User: How does this antibody Fv sit on its target, the MmcQ protein from an unclassified Variovorax?

Target: MSLKTAVMKSVKARYRTQPDHPWAKFPKYAVFRQKDSGKWYALFMTVQRTKLGLAGEGGVDVVNVKSRPEIVGSLRMKAGILPAYHMNKEHWVSALLDTTVPGKLVLELISDSFELTWGT

Starting design: VH: EVQLVQSGAEVKKPGESLKISCKGSGYTFTDGYIGWVRQMPGKGLEWMGIINPSDGDTRYSPSFQGQVTISADKSISTAYLQWSSLKASDTAMYYCARSHNGDRVLAFWGQGTLVTVSS VL: DIVMTQSPDSLAVSLGERATINCKSSQSLNQGFEGGDELAWYQQKPGQPPKLLIYWASTRASGVPDRFSGSGSGTDFTLTISSLQAEDVAVYYCQQYTFYPFTFGQGTKVEIK

This is the structural model for those sequences.
Amino acid sequence: MSLKTAVMKSVKARYRTQPDHPWAKFPKYAVFRQKDSGKWYALFMTVQRTKLGLAGEGGVDVVNVKSRPEIVGSLRMKAGILPAYHMNKEHWVSALLDTTVPGKLVLELISDSFELTWGT
Amino acid sequence: EVQLVQSGAEVKKPGESLKISCKGSGYTFTDGYIGWVRQMPGKGLEWMGIINPSDGDTRYSPSFQGQVTISADKSISTAYLQWSSLKASDTAMYYCARSHNGDRVLAFWGQGTLVTVSS
Amino acid sequence: DIVMTQSPDSLAVSLGERATINCKSSQSLNQGFEGGDELAWYQQKPGQPPKLLIYWASTRASGVPDRFSGSGSGTDFTLTISSLQAEDVAVYYCQQYTFYPFTFGQGTKVEIK
Repeated sequence: MSLKTAVMKSVKARYRTQPDHPWAKFPKYAVFRQKDSGKWYALFMTVQRTKLGLAGEGGVDVVNVKSRPEIVGSLRMKAGILPAYHMNKEHWVSALLDTTVPGKLVLELISDSFELTWGT
Repeated sequence: EVQLVQSGAEVKKPGESLKISCKGSGYTFTDGYIGWVRQMPGKGLEWMGIINPSDGDTRYSPSFQGQVTISADKSISTAYLQWSSLKASDTAMYYCARSHNGDRVLAFWGQGTLVTVSS
Repeated sequence: DIVMTQSPDSLAVSLGERATINCKSSQSLNQGFEGGDELAWYQQKPGQPPKLLIYWASTRASGVPDRFSGSGSGTDFTLTISSLQAEDVAVYYCQQYTFYPFTFGQGTKVEIK
């Protein structure tokens, strides 16, 4: 079971939601939304490593999460946390799902994103 | 091929109950959302609400909250729209529509059910 | 609720000419995604159910001719019919499906001439 699969399973269970897959060209991309508003709090993708500025060939799983703009810069100093791919970089970060970022930290980032987007 | 077949036209009196149906075929019924849309005679489209048939999760437009019930029976691939007490102002065409898998846009539409409520 | 306002309410266009319909939302539909906003366009011919033309603001639905295109982001969106055909006589609706409750524009009637 990949880290992406494990994290998505945890998110589905904890928040009692199913993701949407709104891109026909990218059927494995998944977005999780607040039930009451539809605001996004997590976007899962598989991205070519070269598009992220990473060494090596092939794709890597990532999750985009929303963060407070005042901490986005410090989050990106951590290994495996990057400027958000295809998302507003002032309010979002990308976390690699290749075990560079510990699974606990990934789940914490998603929880923070969920709380940040709740009720807003 | 995806098809949504709605129940036939209804002529009712104010105060009567009504339940109209929308049967899906050509896809796995629980893979897409079902939305309901009202169109009053000569008027535009109004989003009434949406249901996820897999878990029954339902959202209503505030204009329709408490006025109608949206439901689904996944064992027979059918969504429902029902009133406990019809009003003359409920006279309209009612459409069901299905999303793409994993999306909430109304991609596939039923033929509509005309509901006429008059004394 | 997000109010979707279309302009014009009706439009008369000669065969083969360009038709342009605008749709404005009362609030931004932006979720932060750089690839587009959750905004759809529908066509409804007399006596028929609506038909999805465009979703994600600019993606054509399956089977929709190339003369239909969508553009815009945030609060301002446009449907363009590059060369109007007789079969395009219809009412066109925009719809935001970004935030609950989802809402339609009031519609734009397109006629020949």

Model: All structures and binding changes here are computed, not measured. H: and L: mark the antibody's heavy and light chains, each numbered sequentially; unprefixed residues are the target's.

The site is mostly loops. CDR-H3 meets the stretch from Asp20 to Pro22, CDR-L1 lies against Trp23, Trp40 and His86 through Lys89, and CDR-L3 touches Ser37 and Lys39. Each step mutates the template, the best design so far.

User: If I introduce H:Asp103Glu and H:Arg104Ser, does predicted binding go down?

Model: Yes, it drops sharply, with no reliable pose. In the template's CDR-H3, H:Asp103 rests against Pro22 and H:Arg104 forms a salt bridge with Asp20. Serine is short and uncharged, so losing that bridge is a plausible cause.

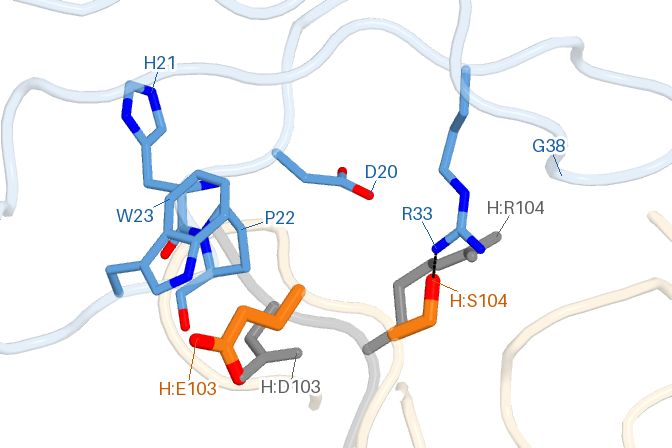
H:Asp103Glu and H:Arg104Ser near Asp20, Pro22 and Arg33, with old side chains gray, new ones orange and target residues blue. Only one of the repeated predictions is pictured each time, with dashes for its possible hydrogen bonds; the text goes by what most predictions agree on, which may be fewer bonds.

User: Do H:Gly102Pro, L:Phe33Val, L:Glu34Gln and L:Tyr55Gly make a better binder?

Model: No, a far worse one is predicted, without a dependable pose. Proline lacks the backbone NH that H:Gly102 may use to bond with His21. In CDR-L1, valine shrinks a side chain nestled among Trp23, Trp40 and Leu43, and glutamine forfeits a salt bridge to Lys89. Framework residue L:Tyr55 has no lasting contact to lose.

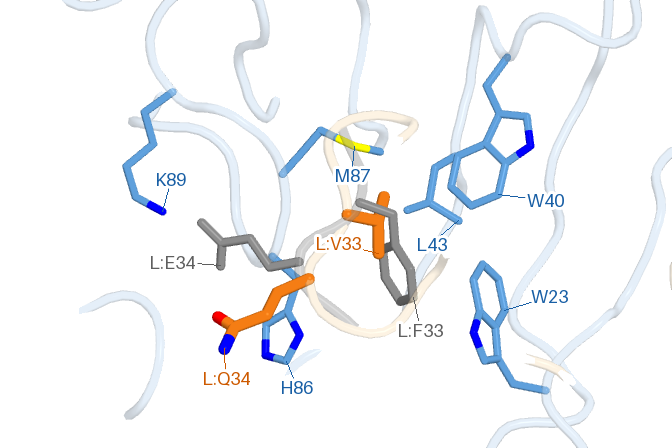
L:Phe33Val and L:Glu34Gln overlaid on the template's pose near Trp23, Trp40 and Lys89.

User: True or false: with H:Gly102Glu and L:Tyr100Leu, the design no longer binds as well as the template.

Model: True, it is predicted to bind less well. H:Glu102 still hydrogen-bonds to His21, but no longer backbone to backbone. In CDR-L3, L:Leu100 loses the tyrosine's backbone bond with Ser37. Either loss could matter.

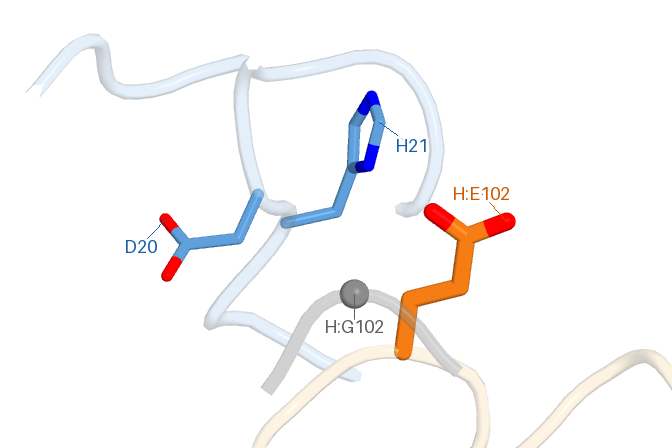
H:Gly102Glu beside Asp20 and His21.

User: Is the interaction likely to be reinforced by H:Gly102Asn and L:Phe33Tyr?

Model: Yes, likely reinforced, and this becomes the template. H:Asn102 keeps the backbone bond with His21 and adds packing that glycine lacks. L:Tyr33 stays in the aromatic cluster, trading contact with Leu43 for a hydrogen bond to Trp23. Their contributions cannot be separated.

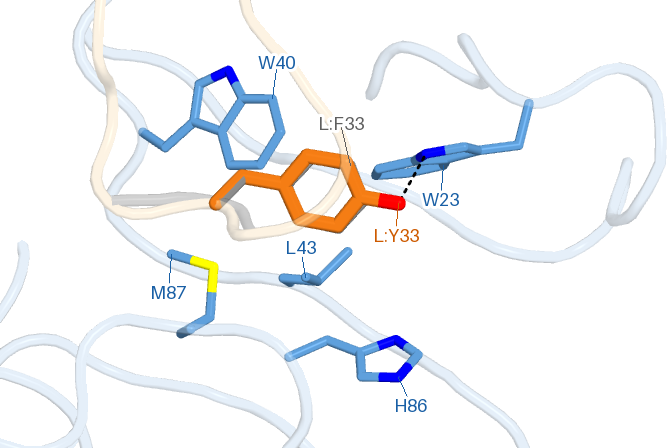
L:Phe33Tyr among Trp23, Trp40, Leu43, His86 and Met87.

User: Does the H:Arg104Asn, L:Thr98Leu variant bind more tightly than the template?

Model: No, much less tightly by prediction, and its placement is uncertain. Neutral asparagine cannot replace the salt bridge to Asp20. In CDR-L3, L:Thr98 only grazes Arg33, Ser37 and Gly38, though a bulkier leucine might crowd them.

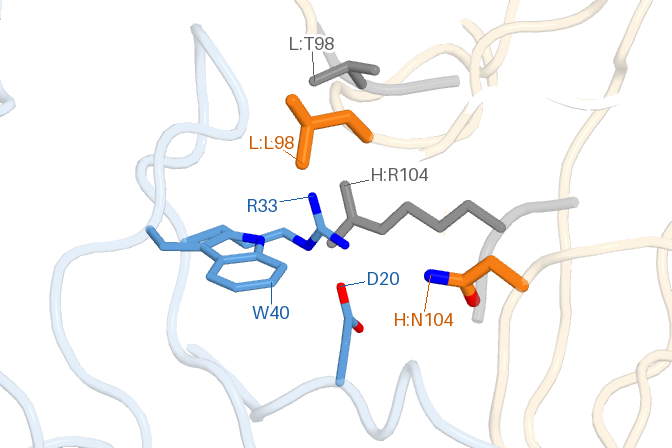
H:Arg104Asn and L:Thr98Leu near Asp20, Arg33 and Trp40.

User: Do H:Arg104Leu, L:Gln31Val, L:Gly32Ala and L:Tyr100Val improve binding, or are they a liability?

Model: They are a large predicted liability, leaving no trustworthy pose. The Asp20 bridge is again impossible, and valine cannot reproduce L:Gln31's hydrogen bonds to the backbones of Gly38 and Trp40. The backbone bonds from L:Gly32 to Asn88 and L:Tyr100 to Ser37 may suffer too.

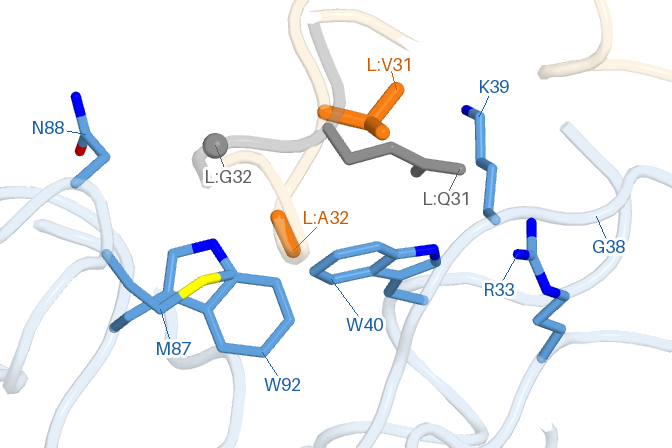
L:Gln31Val and L:Gly32Ala overlaid on the template's pose near Gly38, Trp40 and Asn88.

User: If I introduce H:Arg59Asp, H:Asn102Asp, L:Thr98Gly and L:Tyr100Lys, does binding go down?

Model: Yes, predicted binding drops. Position H:59, in CDR-H2, loses its hold on Lys35, and L:Lys100 lets go of Ser37 and Gly38. H:Asp102, like glutamate earlier, touches His21 without the backbone-to-backbone bond. A new backbone bond from L:Gly98 to Arg33 apparently cannot compensate.

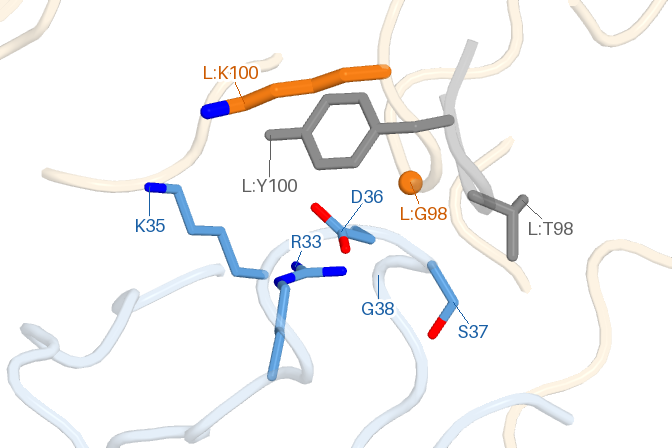
L:Tyr100Lys and L:Thr98Gly near Arg33, Ser37 and Gly38.

User: Do H:Asp57Glu, H:Asn102Val, L:Gly32Phe and L:Tyr33Phe make a better binder?

Model: No, the prediction is much worse, with no settled pose. L:Phe33 fits in the starting design, and H:Asp57 in CDR-H2 merely brushes Lys35. Likelier culprits are a large ring where L:Gly32 bonds to Asn88, or branched valine distorting the backbone beside His21.

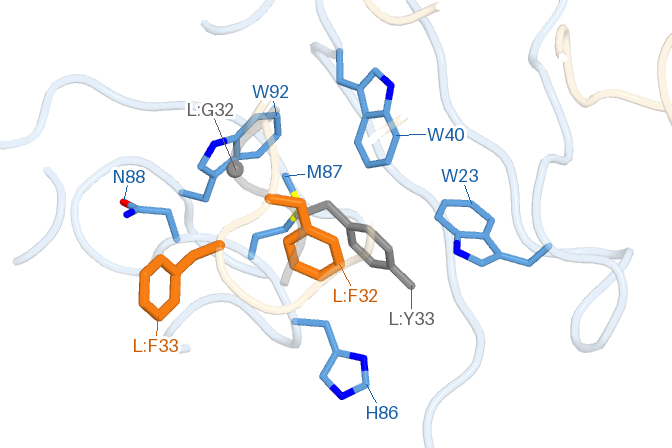
L:Gly32Phe and L:Tyr33Phe overlaid on the template's pose near Trp40, Met87 and Asn88.

User: True or false: with H:Tyr33Trp and H:Asn102Arg, the design no longer binds as well as the template.

Model: False; it is predicted to bind better and becomes the template. H:Arg102 keeps both the backbone bond and the packing with His21, while H:Trp33, in CDR-H1, gives up tyrosine's hydrogen bond to Asp20. Elsewhere, L:Gln31 gains contact with Lys39 and L:Thr98 bonds to Arg33, but L:Trp56 loses its bond to Pro22. Positive charge near Asp20 may help, though the contacts don't establish that.

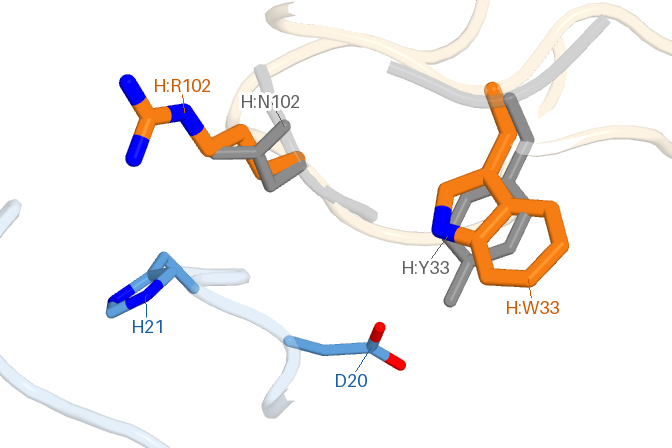
H:Asn102Arg and H:Tyr33Trp beside Asp20 and His21.

User: Is the interaction likely to be reinforced by H:Asp103Arg and L:Glu38Trp?

Model: No, likely badly undermined, and no convincing pose emerges. Tryptophan removes the salt bridge between CDR-L1's L:Glu38 and Arg33 and adds bulk beside Trp40. H:Arg103 puts a third consecutive arginine in CDR-H3, by Pro22. Crowding or charge repulsion could be responsible.

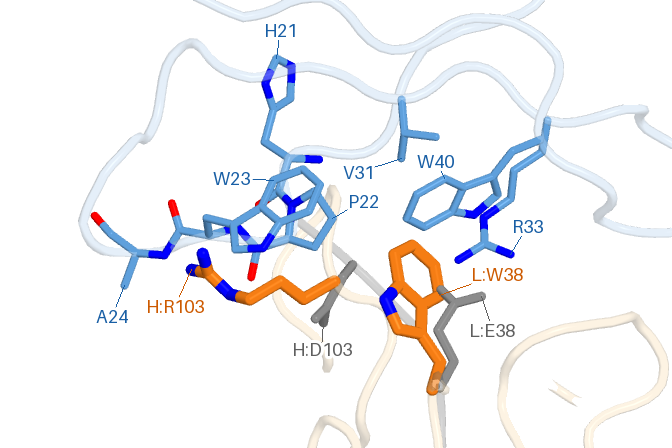
H:Asp103Arg and L:Glu38Trp overlaid on the template's pose near Pro22, Arg33 and Trp40.

User: Does the variant with H:Trp33Tyr, H:Arg59Tyr, L:Tyr33Phe and L:Glu38Gln bind more tightly than the template?

Model: Yes, more tightly in the prediction, so it is the new template. H:Tyr33 regains its bond to Asp20, L:Phe33 reaches Leu43 again, and L:Trp56 recovers its bond to Pro22. H:Tyr59 and L:Gln38 touch the target only lightly, so the former Lys35 hydrogen bond and Arg33 salt bridge appear dispensable.

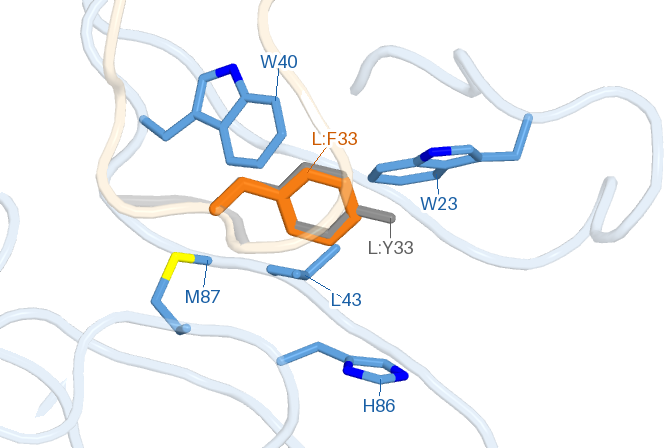
L:Tyr33Phe among Trp23, Trp40, Leu43, His86 and Met87.

User: Do H:Asp55Leu, H:Asp57Phe, H:Arg104Phe and L:Thr98Gly improve binding, or are they a liability?

Model: They are a severe predicted liability, with the pose unresolved. The CDR-H2 aspartates only skim Gln18 and Lys35, and L:Gly98 allows a pose in an earlier variant. That points toward H:Phe104, which cannot pair with Asp20's charge, without proving it.

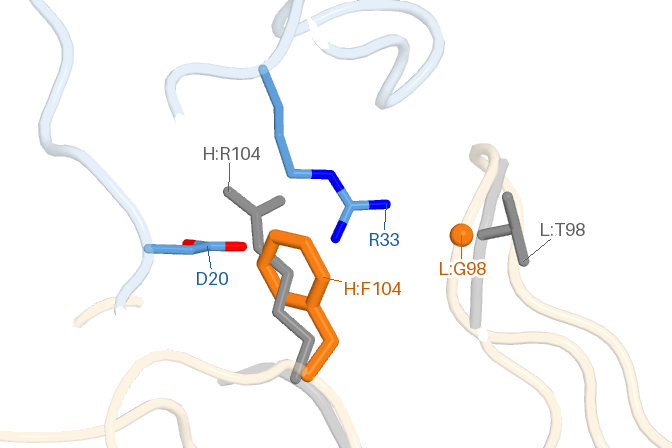
H:Arg104Phe and L:Thr98Gly overlaid on the template's pose near Asp20 and Arg33.

User: If I introduce L:Phe33Pro and L:Glu34Asp, does binding go down?

Model: Yes, predicted binding falls steeply. Proline still touches the tryptophans but misses Leu43. The shorter aspartate keeps the backbone bond with His86, yet loses the Lys89 salt bridge and the packing against His86 and Met87. L:Gly32 also loses its bond to Asn88, suggesting that the loop fits less closely.

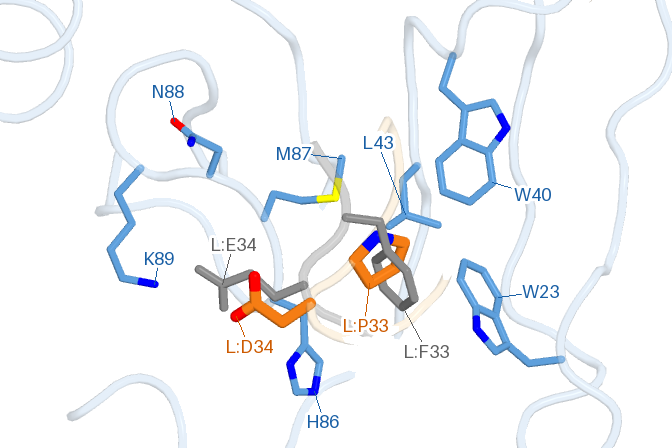
L:Phe33Pro and L:Glu34Asp near Leu43, His86, Met87 and Lys89.

User: Do H:Asp103Gly and L:Glu34Gly make a better binder?

Model: No, a far worse one is expected, and it lacks a credible pose. The glycines remove side chains that meet Pro22 on one side and His86, Met87 and Lys89 on the other. They may also loosen both loops.

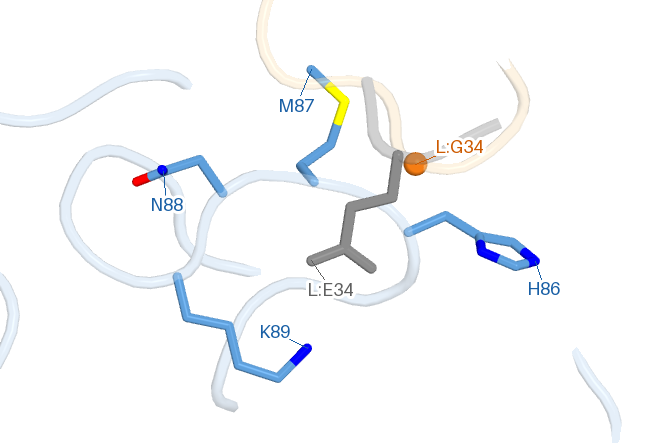
L:Glu34Gly beside His86, Met87, Asn88 and Lys89.

User: True or false: with H:Asp57Gly and H:Arg102Thr, the design no longer binds as well as the template.

Model: True, predicted binding is weaker. H:Thr102 keeps the backbone bond and adds another hydrogen bond to His21, but no longer packs against it. H:Gly57 loses a faint touch on Lys35. The lost packing or positive charge may outweigh the extra bond.

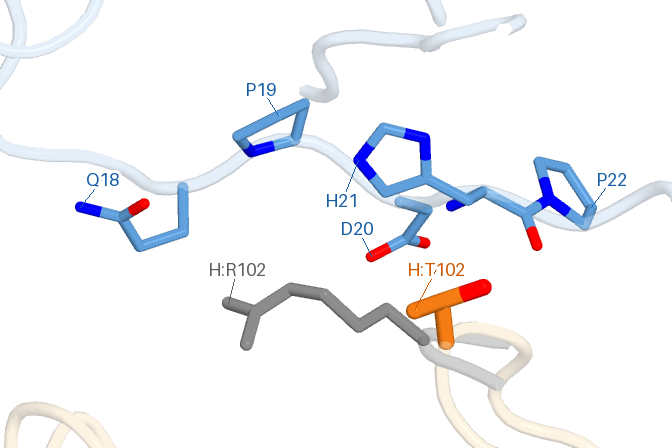
H:Arg102Thr near Asp20, His21 and Pro22.

User: Is the interaction likely to be reinforced by H:Tyr59Val and L:Gln31Tyr?

Model: No, likely greatly undermined, and the pose moves. L:Tyr31 holds on to Trp40 but loses glutamine's bond to Gly38 and contact with Lys39, while L:Glu34 slips off Met87. Position H:59 makes little contact either way, so the rigid ring at L:31 seems the likelier cause.

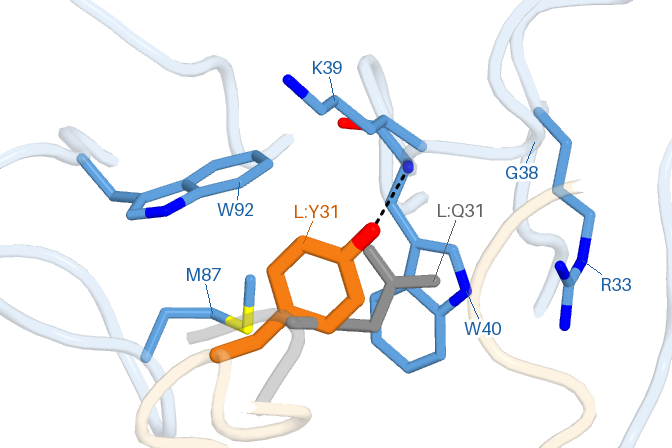
L:Gln31Tyr near Gly38, Lys39, Trp40 and Met87.

User: Which design comes out best, and what does this target want?

Model: The template from step 11, which differs from the start by H:Arg59Tyr, H:Gly102Arg and L:Glu38Gln. It is predicted to bind far better than the start, with a confidently modelled interface.

Final design: VH: EVQLVQSGAEVKKPGESLKISCKGSGYTFTDGYIGWVRQMPGKGLEWMGIINPSDGDTYYSPSFQGQVTISADKSISTAYLQWSSLKASDTAMYYCARSHNRDRVLAFWGQGTLVTVSS VL: DIVMTQSPDSLAVSLGERATINCKSSQSLNQGFEGGDQLAWYQQKPGQPPKLLIYWASTRASGVPDRFSGSGSGTDFTLTISSLQAEDVAVYYCQQYTFYPFTFGQGTKVEIK

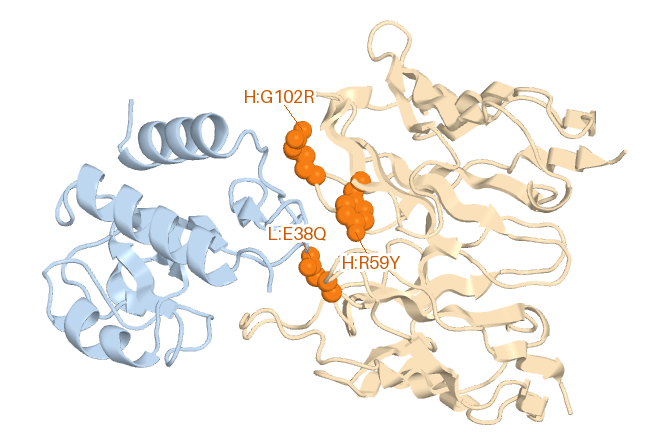
The whole final complex, with the target pale blue, the binder pale orange and side chains that differ from the start as orange spheres.

Model: Every step combines mutations, so preferences at single positions are inferences. Around Asp20 to Pro22, the predictions favor arginine at H:104 for the salt bridge, tyrosine at H:33 for a hydrogen bond, and aspartate retained at H:103. At H:102 they favor arginine or asparagine, which pack against His21 while preserving the backbone bond.

In the light chain, they favor phenylalanine or tyrosine at L:33 against Trp23 and Trp40, with L:Trp56 alongside. Glutamine at L:31 suits the exposed backbone of Gly38 and Trp40, glycine at L:32 fits beside Asn88, glutamate at L:34 reaches Lys89, and tyrosine at L:100 holds Ser37.

They disfavor acidic, beta-branched or proline residues at H:102, bulky rings at L:31, L:32 or L:38, smaller side chains at L:33 or L:34, and giving up the salt bridge between H:Arg104 and Asp20.